# Side-chain replacements in a minibinder against a Planctomycetia CYTH domain

A phenylalanine on a β-strand stood out at the binding site of this CYTH domain-containing protein from Planctomycetia. Valines and leucines lay around it, and the site extended to a strongly charged stretch of arginines, lysines and glutamates.

Target sequence: MLEPPMRNIEIKLELRDPELARAILLRLGAHRVGLAHQRDTHYRVVSGRLLRRDCAHKPTEWVRYDRADRAAPRHSDVRIMTDARARAELGLIGPQEWLTVDKSREVWFASVVTVCLDRVEGLGWFIELRSLVTSDNDDASAAAAVAAFRHELTPALGEPVSASYRDLVEHGRSCPGLGAVVEAPTR

Starting binder, 63 residues: NELLRIKELFAGKFSPEEIKAIKKEAKKIRKKTGNKKFSSETQFLFFLLAVLYLFGDYDSDNL

Folding the sequences together gives this model.
């Protein structure tokens, strides 16, 4: 099925203080949607990106896209497939597995803004702010909403990040100190 | 028609029980925010997206 692209305005930043971010979100009237762990298995492909997503108690799905964007809000073009459809497209001999990205994602929602607080294994904490462009929420409105949340969250934020978690995991394999915060599980 | 597009992304991803729970939660959030700027369909749409993001990324920047 040929689908028109969905447009998101989105930004990603380092998250220096997750607890402060949560407190600010509560003050802004945001609602906590939930927390889930995700494992994305990335595959070597000639162009774009291909990954298999696994979450507990959810069907496996595959995600494909061909995009190289930066930290500024922008639309995206992503194709999501069931396991059956993806395997039909890939055939019996699929591409080689390359690396995994494991993260715990906490999602918050306010009005037209989605906020993800991500703890990425081996990298540390990140925050993503997203607003879908719709007939009721045009480009300017979506960008303004994201910018307003970023402004309010500033005390908890670090630097903008343009790289995907895949790219950060790959880079971290050659730069062992990057984003590493080792938490002792009990004290 | 963004709602139809988002519903297609949801197709087969959630059980009927989960869909019912998602709709119930969306209604509670609309009541709590009191946000009249957007239609009930728009509020449901954005909550549905938030639930989708709980289980993965659906934009190129995060892949």
């Amino acid at each position: 099925m040929l689908e028109p692209p969905m447009r998101n305005i989105e930004i990603k930043l380092e998250l220096r203080d997750p607890e402060l971010a949560r407190a600010i979100l509560l003050r802004l009237g945001a609602h906590r949607v939930g927390l889930a762990h995700q494992r994305d298995t990335h595959y070597r492909v000639v162009s774009g990106r291909l990954l298999r997503r696994d979450c507990a108690h959810k069907p496996t799905e595959w995600v494909r896209y061909d995009r190289a964007d930066r930290a500024a809000p922008r639309h995206s073009d992503v194709r999501i497939m069931t396991d059956a459809r993806a395997r039909a497209e890939l055939g019996l001999i699929g591409p080689q597995e390359w690396l995994t990205v494991d993260k715990s994602r906490e999602v918050w929602f306010a009005s037209v803004v989605t906020v993800c607080l991500d703890r990425v294994e081996g990298l540390g904490w990140f925050i993503e702010l997203r607003s879908l462009v719709t007939s009721d929420n045009d480009d300017a409105s979506a960008a303004a909403a994201v910018a307003a949340f970023r402004h309010e969250l500033t005390p908890a934020l670090g630097e903008p990040v343009s790289a995907s978690y895949r790219d950060l995991v790959e880079h971290g394999r050659s730069c062992p100190g990057l984003g590493a915060v080792v938490e002792a599980p009990t004290r | 028609n963004e709602l139809l597009r988002i519903k297609e992304l949801f197709a087969g991803k959630f059980s009927p029980e989960e869909i019912k729970a998602i709709k119930k939660e969306a209604k509670k959030i609309r009541k709590k925010t009191g946000n009249k700027k957007f239609s009930s369909e728009t509020q449901f749409l954005f909550f549905l997206l938030a639930v989708l993001y709980l289980f993965g990324d659906y934009d190129s920047d995060n892949l």

All structures were computer models, and every effect on binding was predicted from them rather than measured.

At the outset, the binder's third helix laid Phe46, Phe47 and Ala50 against the target's Phe109, and its tail reached the charged residues. Each round altered the working design, the best found up to then.

## Round 1: F14Y/E18N

With F14Y/E18N, binding was predicted to be poorer. The binder's Phe14 had packed against target Lys58 while Glu18 formed a salt bridge with it. Neither new residue kept a steady contact, and the pose shifted, suggesting that this combined hold on the lysine mattered.

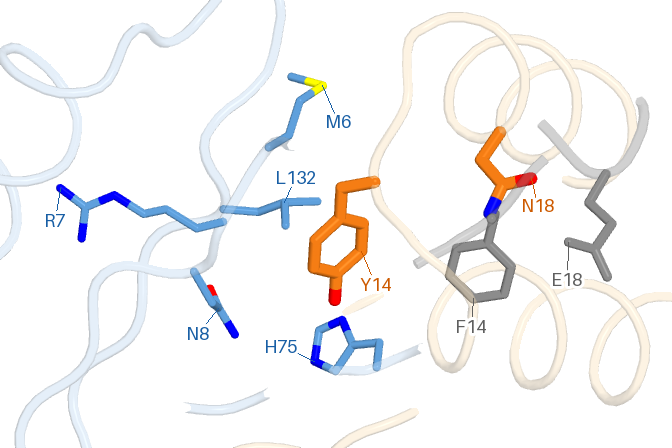
F14Y/E18N near target Met6, Arg7 and Asn8, with the old binder laid onto the new pose, old side chains gray, new ones orange and target residues blue. In every panel, a dashed line is a polar contact in that particular model; only those that persist from model to model count as bonds in the text.

## Round 2: A50V/V51T/L63S

The A50V/V51T/L63S variant was expected to bind far less tightly than the working design. Ala50 had sat against target Phe109, Val51 had grazed Val33, and Leu63 had packed on Val78. The variant could not be placed reliably, so crowding at position 50 and lost hydrophobic contact at 63 remained conjectures. The starting sequence was retained.

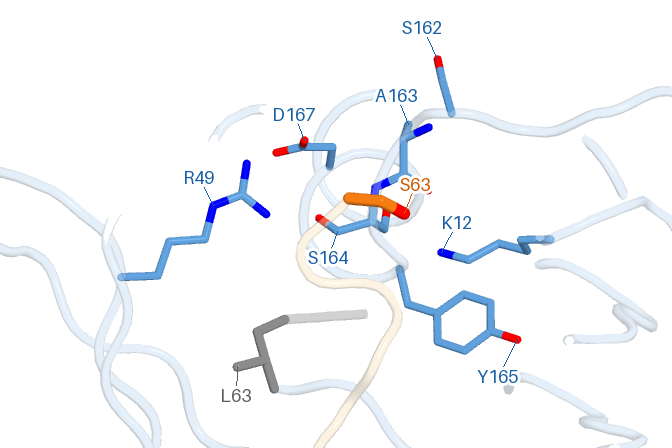
L63S near target Lys12, Arg49 and Ser164, with the variant laid onto the earlier pose.

## Round 3: F38Y

The loop replacement F38Y strengthened predicted binding and was carried forward. Tyrosine packed against target Val112 and Asp136 just as phenylalanine had, and the binder's distant Asn62 gained a hydrogen bond to target Glu10. A hydroxyl may suit this partly polar edge, although the local contacts did not explain the gain.

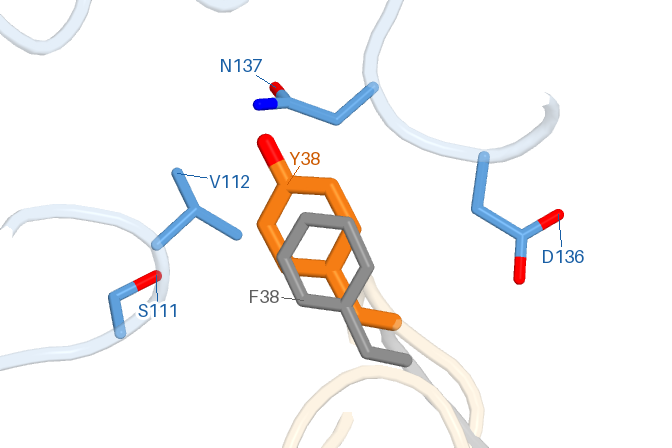
F38Y beside target Ser111, Val112, Asp136 and Asn137.

## Round 4: N62L

Relative to the working design, N62L gave an equivalent binder in the model and was not kept. Asparagine had hydrogen-bonded to target Glu10 and Arg130, whereas leucine packed on Val78 and Ile80. The tail apparently traded polar contacts for hydrophobic ones of similar worth.

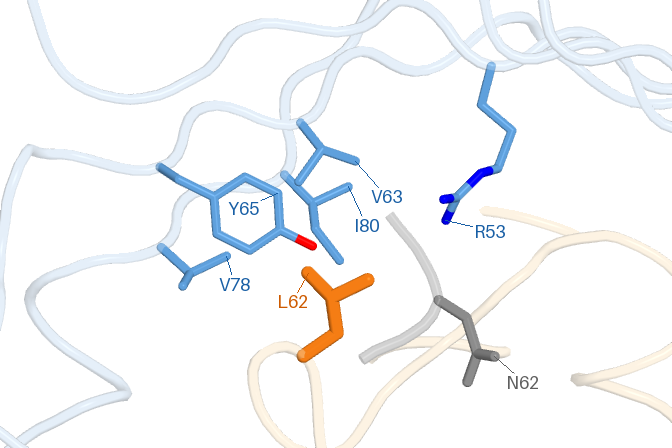
N62L near target Val78 and Ile80, with the old binder laid onto the new pose.

## Round 5: G12E/K13Q/Y58K

When G12E/K13Q/Y58K was introduced, computed binding was far poorer. The binder's Lys13 had formed a salt bridge with target Glu61, and Tyr58 had hydrogen-bonded to that glutamate while packing on Ile80. Their successors made backbone hydrogen bonds elsewhere, and Glu12 found no steady partner. Releasing Glu61 from both sides was a plausible cause, and the variant was dropped.

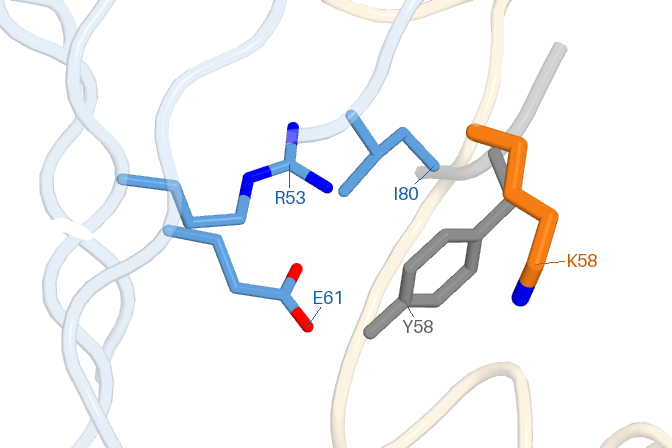
Y58K with target Arg53, Glu61 and Ile80.

## Round 6: L9M/K13Y/L54M

The L9M/K13Y/L54M variant was predicted to bind less tightly and was discarded. Binder position 9 moved from target Ile80 to Met6, and Tyr13 offered Glu61 a hydrogen bond in place of a salt bridge. Met54 stayed against the strand around Gly34 but touched Val33 instead of Leu35. The lost charge pair may have contributed, though no replacement was isolated.

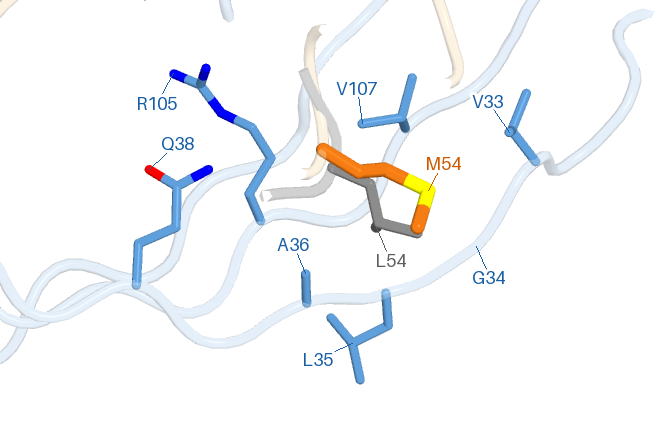
L54M against target Val33, Gly34, Leu35, Ala36 and Val107.

## Round 7: L54F/S60T/L63A

L54F/S60T/L63A in the binder greatly weakened modelled binding and was rejected. Phe54 reached additional target residues, Val33 and His57, but the pose shifted and the hold of Phe14 and Glu18 on target Lys58 disappeared. Thr60 lost the serine's packing on Tyr65, and Ala63 left the patch of Leu51, Val63 and Val78. As in round 2, a large loss accompanied shortening of Leu63, which hinted at an anchoring role.

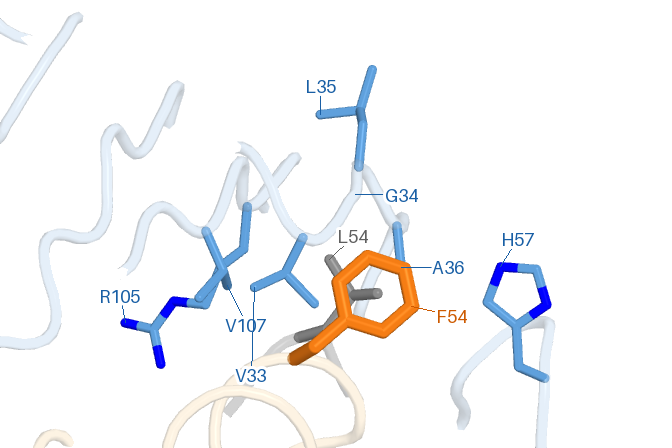
L54F with target Val33, Gly34, Ala36, His57 and Val107.

## Round 8: D59S

Compared with the working design, D59S left predicted affinity about level and was not adopted. Asp59 had lain near the like-charged target Glu10, while serine only brushed Asn8. That repulsion apparently cost little.

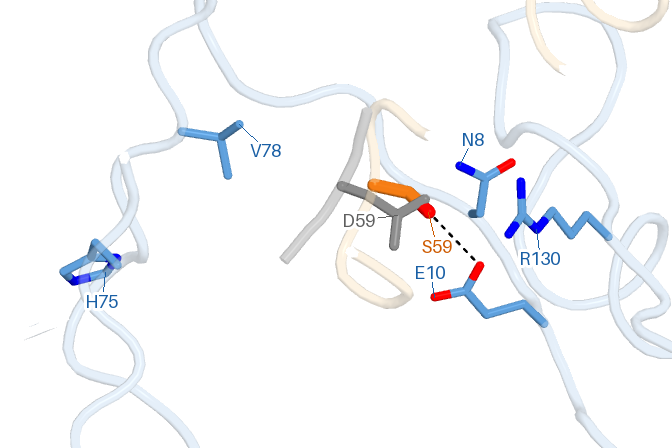
D59S near target Asn8, Glu10 and Arg130.

## Round 9: E8D/D57R

With E8D/D57R, binding was likely to be poorer according to the model, so the working design stood. Binder position 8 had no steady contact in either form. Asp57, however, had formed salt bridges with target Arg105 and Arg130, and arginine turned instead to Glu61. Reversing the charge beside this basic cluster was the likelier cause.

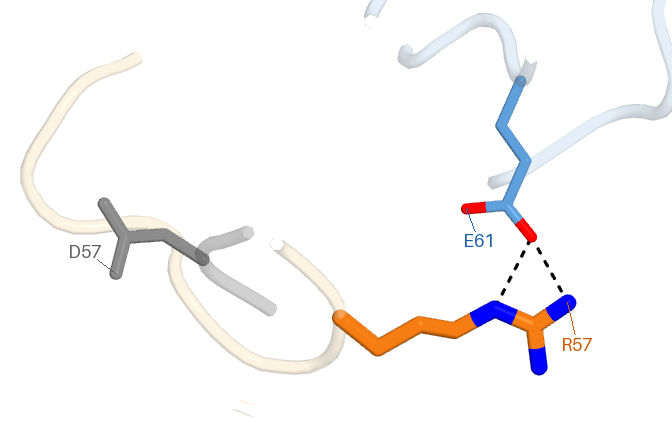
D57R with target Glu61, the old binder laid onto the new pose.

## Round 10: E8P/F47W/D59G

The E8P/F47W/D59G variant was expected to bind less tightly and was set aside. Trp47 kept contact with target Phe109 and added Val33, Gly59 grazed Tyr65, and Pro8 had no steady partner. Elsewhere, the binder's Tyr53 lost its hydrogen bond to target Asn8. Proline within a helix and glycine in the tail could each have unsettled the backbone, so the tryptophan could not be judged separately.

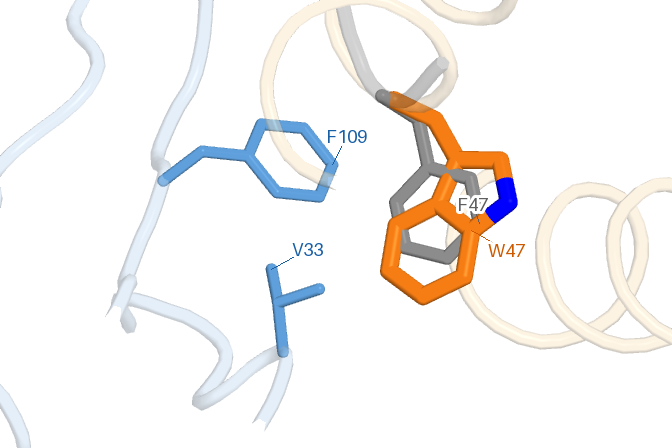
F47W against target Val33 and Phe109.

## Round 11: L49M

The helical replacement L49M left computed binding essentially as it was, and leucine stayed. Leucine had packed on target Leu132, which methionine only skimmed. Close packing here seemed to contribute little.

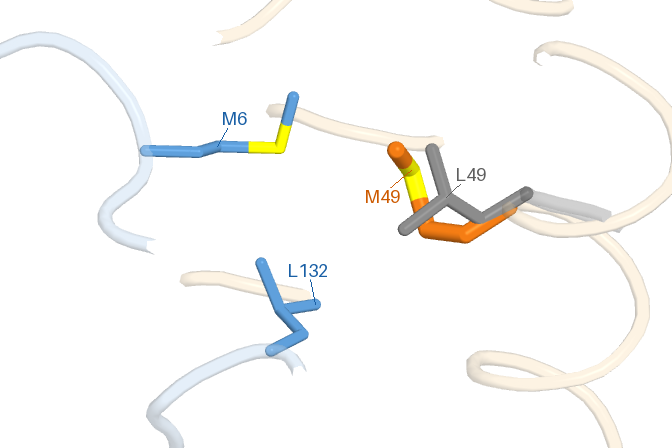
L49M beside target Met6 and Leu132.

## Round 12: F55M/D59R

Against the working design, F55M/D59R made a comparable binder by prediction and was not retained. Met55 kept target Lys58 but exchanged Cys55 for His57. Arg59 left Glu10 behind, hydrogen-bonding to His75 and packing on Ile80. The pose shifted and the binder's salt bridges to Glu61 and Lys58 were lost, perhaps cancelling these gains.

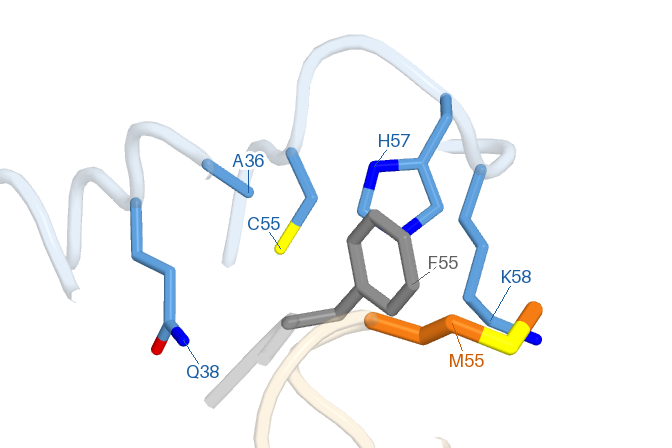
F55M with target Ala36, Cys55, His57 and Lys58.

## Round 13: F46Q/F47Y

Once F46Q/F47Y was made, predicted binding was better, and this became the working design. Gln46 touched fewer target residues than phenylalanine had, but still packed on Phe109, Val112 and Leu132 and added a hydrogen bond to the Leu132 backbone. Tyr47 remained on Phe109, and the binder's Ser39 gained a backbone hydrogen bond to target Asp136. An amide able to pack and also satisfy a backbone group may have suited this edge, although the gain belonged to the pair.

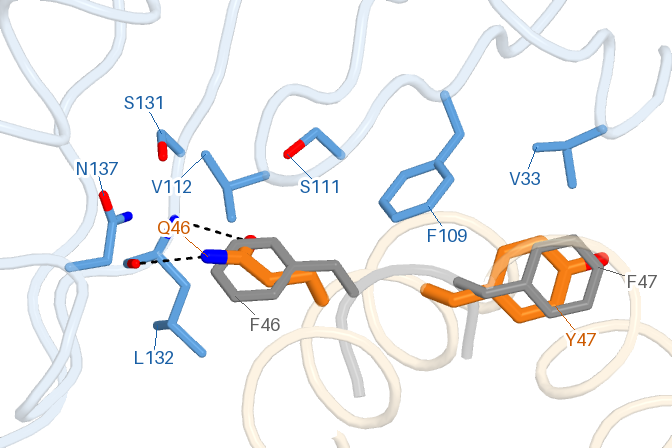
F46Q/F47Y around target Phe109, Val112 and Leu132.

## Round 14: S39N/G56E/D61I

The S39N/G56E/D61I variant was predicted to bind less tightly and went no further. Asn39 preserved the hydrogen bonds to target Asp136, and Ile61 left Glu10 to graze Met6. Glu56 formed a salt bridge with target Arg53 but approached the like-charged Glu61. Meanwhile, the binder's Asp57 lost its backbone bond to Arg53, and Tyr58 lost Glu61 and Ile80. A side chain in place of glycine may have displaced these neighbours.

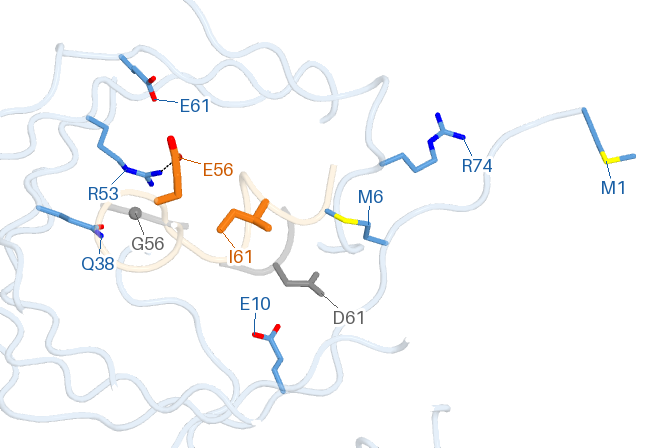
G56E/D61I among target Met6, Glu10, Arg53 and Glu61.

## Round 15: E2D/I29V/F55Y

The conservative set E2D/I29V/F55Y strengthened modelled binding and was carried forward. Each position kept its target partners: Met6 for Asp2, His31 and Phe109 for Val29, and Ala36, Cys55 and Lys58 for Tyr55. The binder's Thr33 newly packed on target Ala110. The shorter valine may have let the second helix settle closer, but the contacts singled out no replacement.

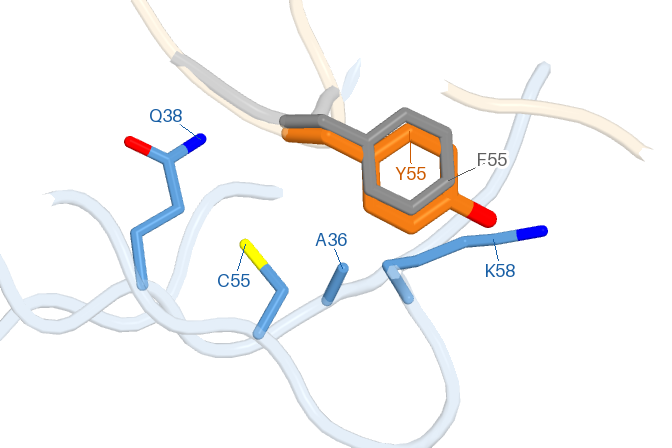
F55Y against target Ala36, Gln38, Cys55 and Lys58.

## Round 16: N1S/Q43V/D59S

Relative to the new working design, N1S/Q43V/D59S made a poorer predicted binder and was not kept. Ser1 hardly met target Glu3, and Val43 packed on Phe109 where glutamine had lain on Ser111. Ser59 hydrogen-bonded to target Glu10, while the binder's Asn62 lost that partner. Because D59S alone had been neutral earlier, suspicion fell on Val43, whose β-branched side chain is less favourable in a helix.

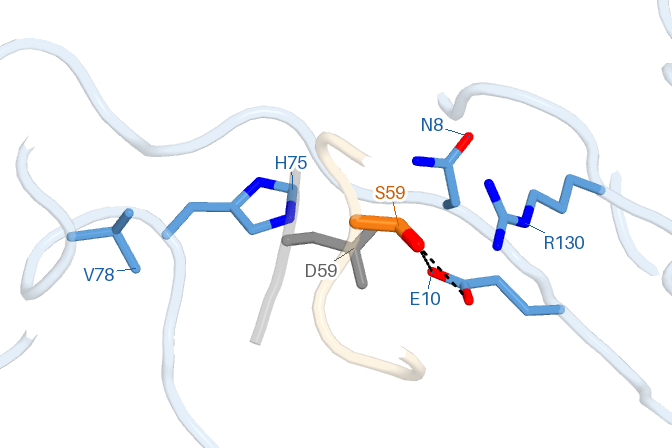
D59S near target Asn8, Glu10 and Arg130.

## Round 17: Q43I/D57S

With Q43I/D57S, binding was expected to be poorer, and the variant was rejected. Ile43 packed on target Phe109 and Ser111. Ser57 gave up the salt bridges to Arg105 and Arg130 for contacts with Glu61 and Ile80, and the pose shifted. Both removal of the acid and β-branching at position 43 echoed earlier losses, so either could have been responsible.

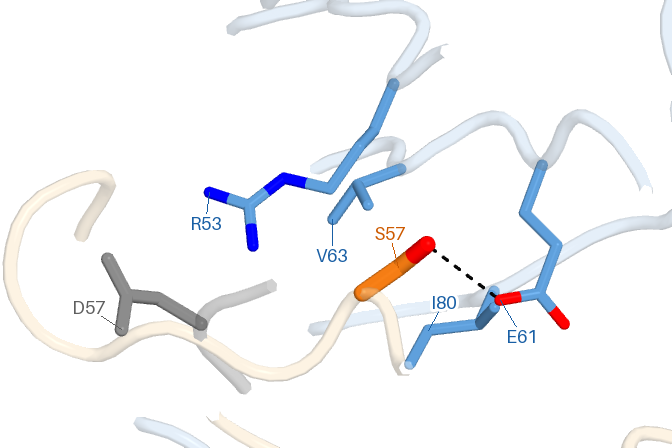
D57S near target Arg53, Glu61 and Ile80, with the old binder laid onto the new pose.

## The final design and the preferences of the site

The best design came from round 15 and carried E2D/I29V/F38Y/F46Q/F47Y/F55Y. Its interface was modelled with confidence, and it was predicted to bind far better than the start.

Final sequence: NDLLRIKELFAGKFSPEEIKAIKKEAKKVRKKTGNKKYSSETQFLQYLLAVLYLYGDYDSDNL

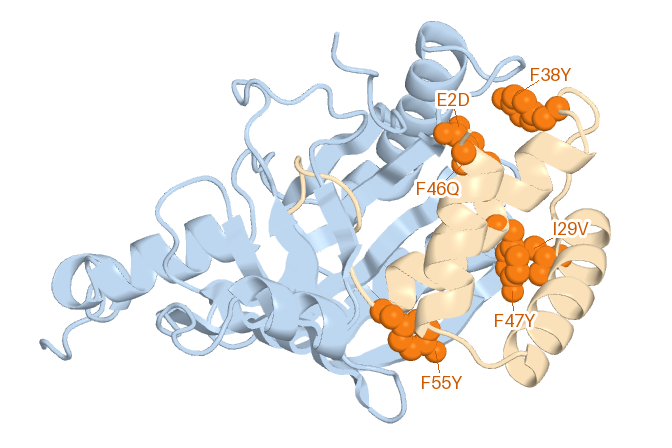
The final complex, with the target pale blue, the binder pale orange and the side chains that differ from the start as orange spheres.

The predictions favoured a third helix that surrounded target Phe109 with a polar Gln46, an aromatic Tyr47 and a small Ala50, joined by Val29 from the second helix. Further along, Leu54 covered target Gly34 and Val107, and Tyr53, never varied, hydrogen-bonded to target Asn8. Tyrosine was favoured at binder position 38, the only gain traced to a single replacement, and accompanied improvement at 47 and 55.

On the charged side, the models favoured an acid at binder position 57 facing target Arg105 and Arg130, Lys13 and Tyr58 engaging target Glu61, and Phe14 and Glu18 holding target Lys58. They also favoured a full-sized hydrophobic residue at 63 against target Leu51, Val63 and Val78. Binder positions 49, 59 and 62 tolerated change without predicted benefit.

The changes to avoid, inferred from combined replacements, were removing those salt bridges, shortening Leu63, enlarging Gly56 or Leu54, and placing a β-branched residue at 43. New contacts did not ensure tighter predicted binding, and the favoured variants were those that kept the established pose and its charge pairs.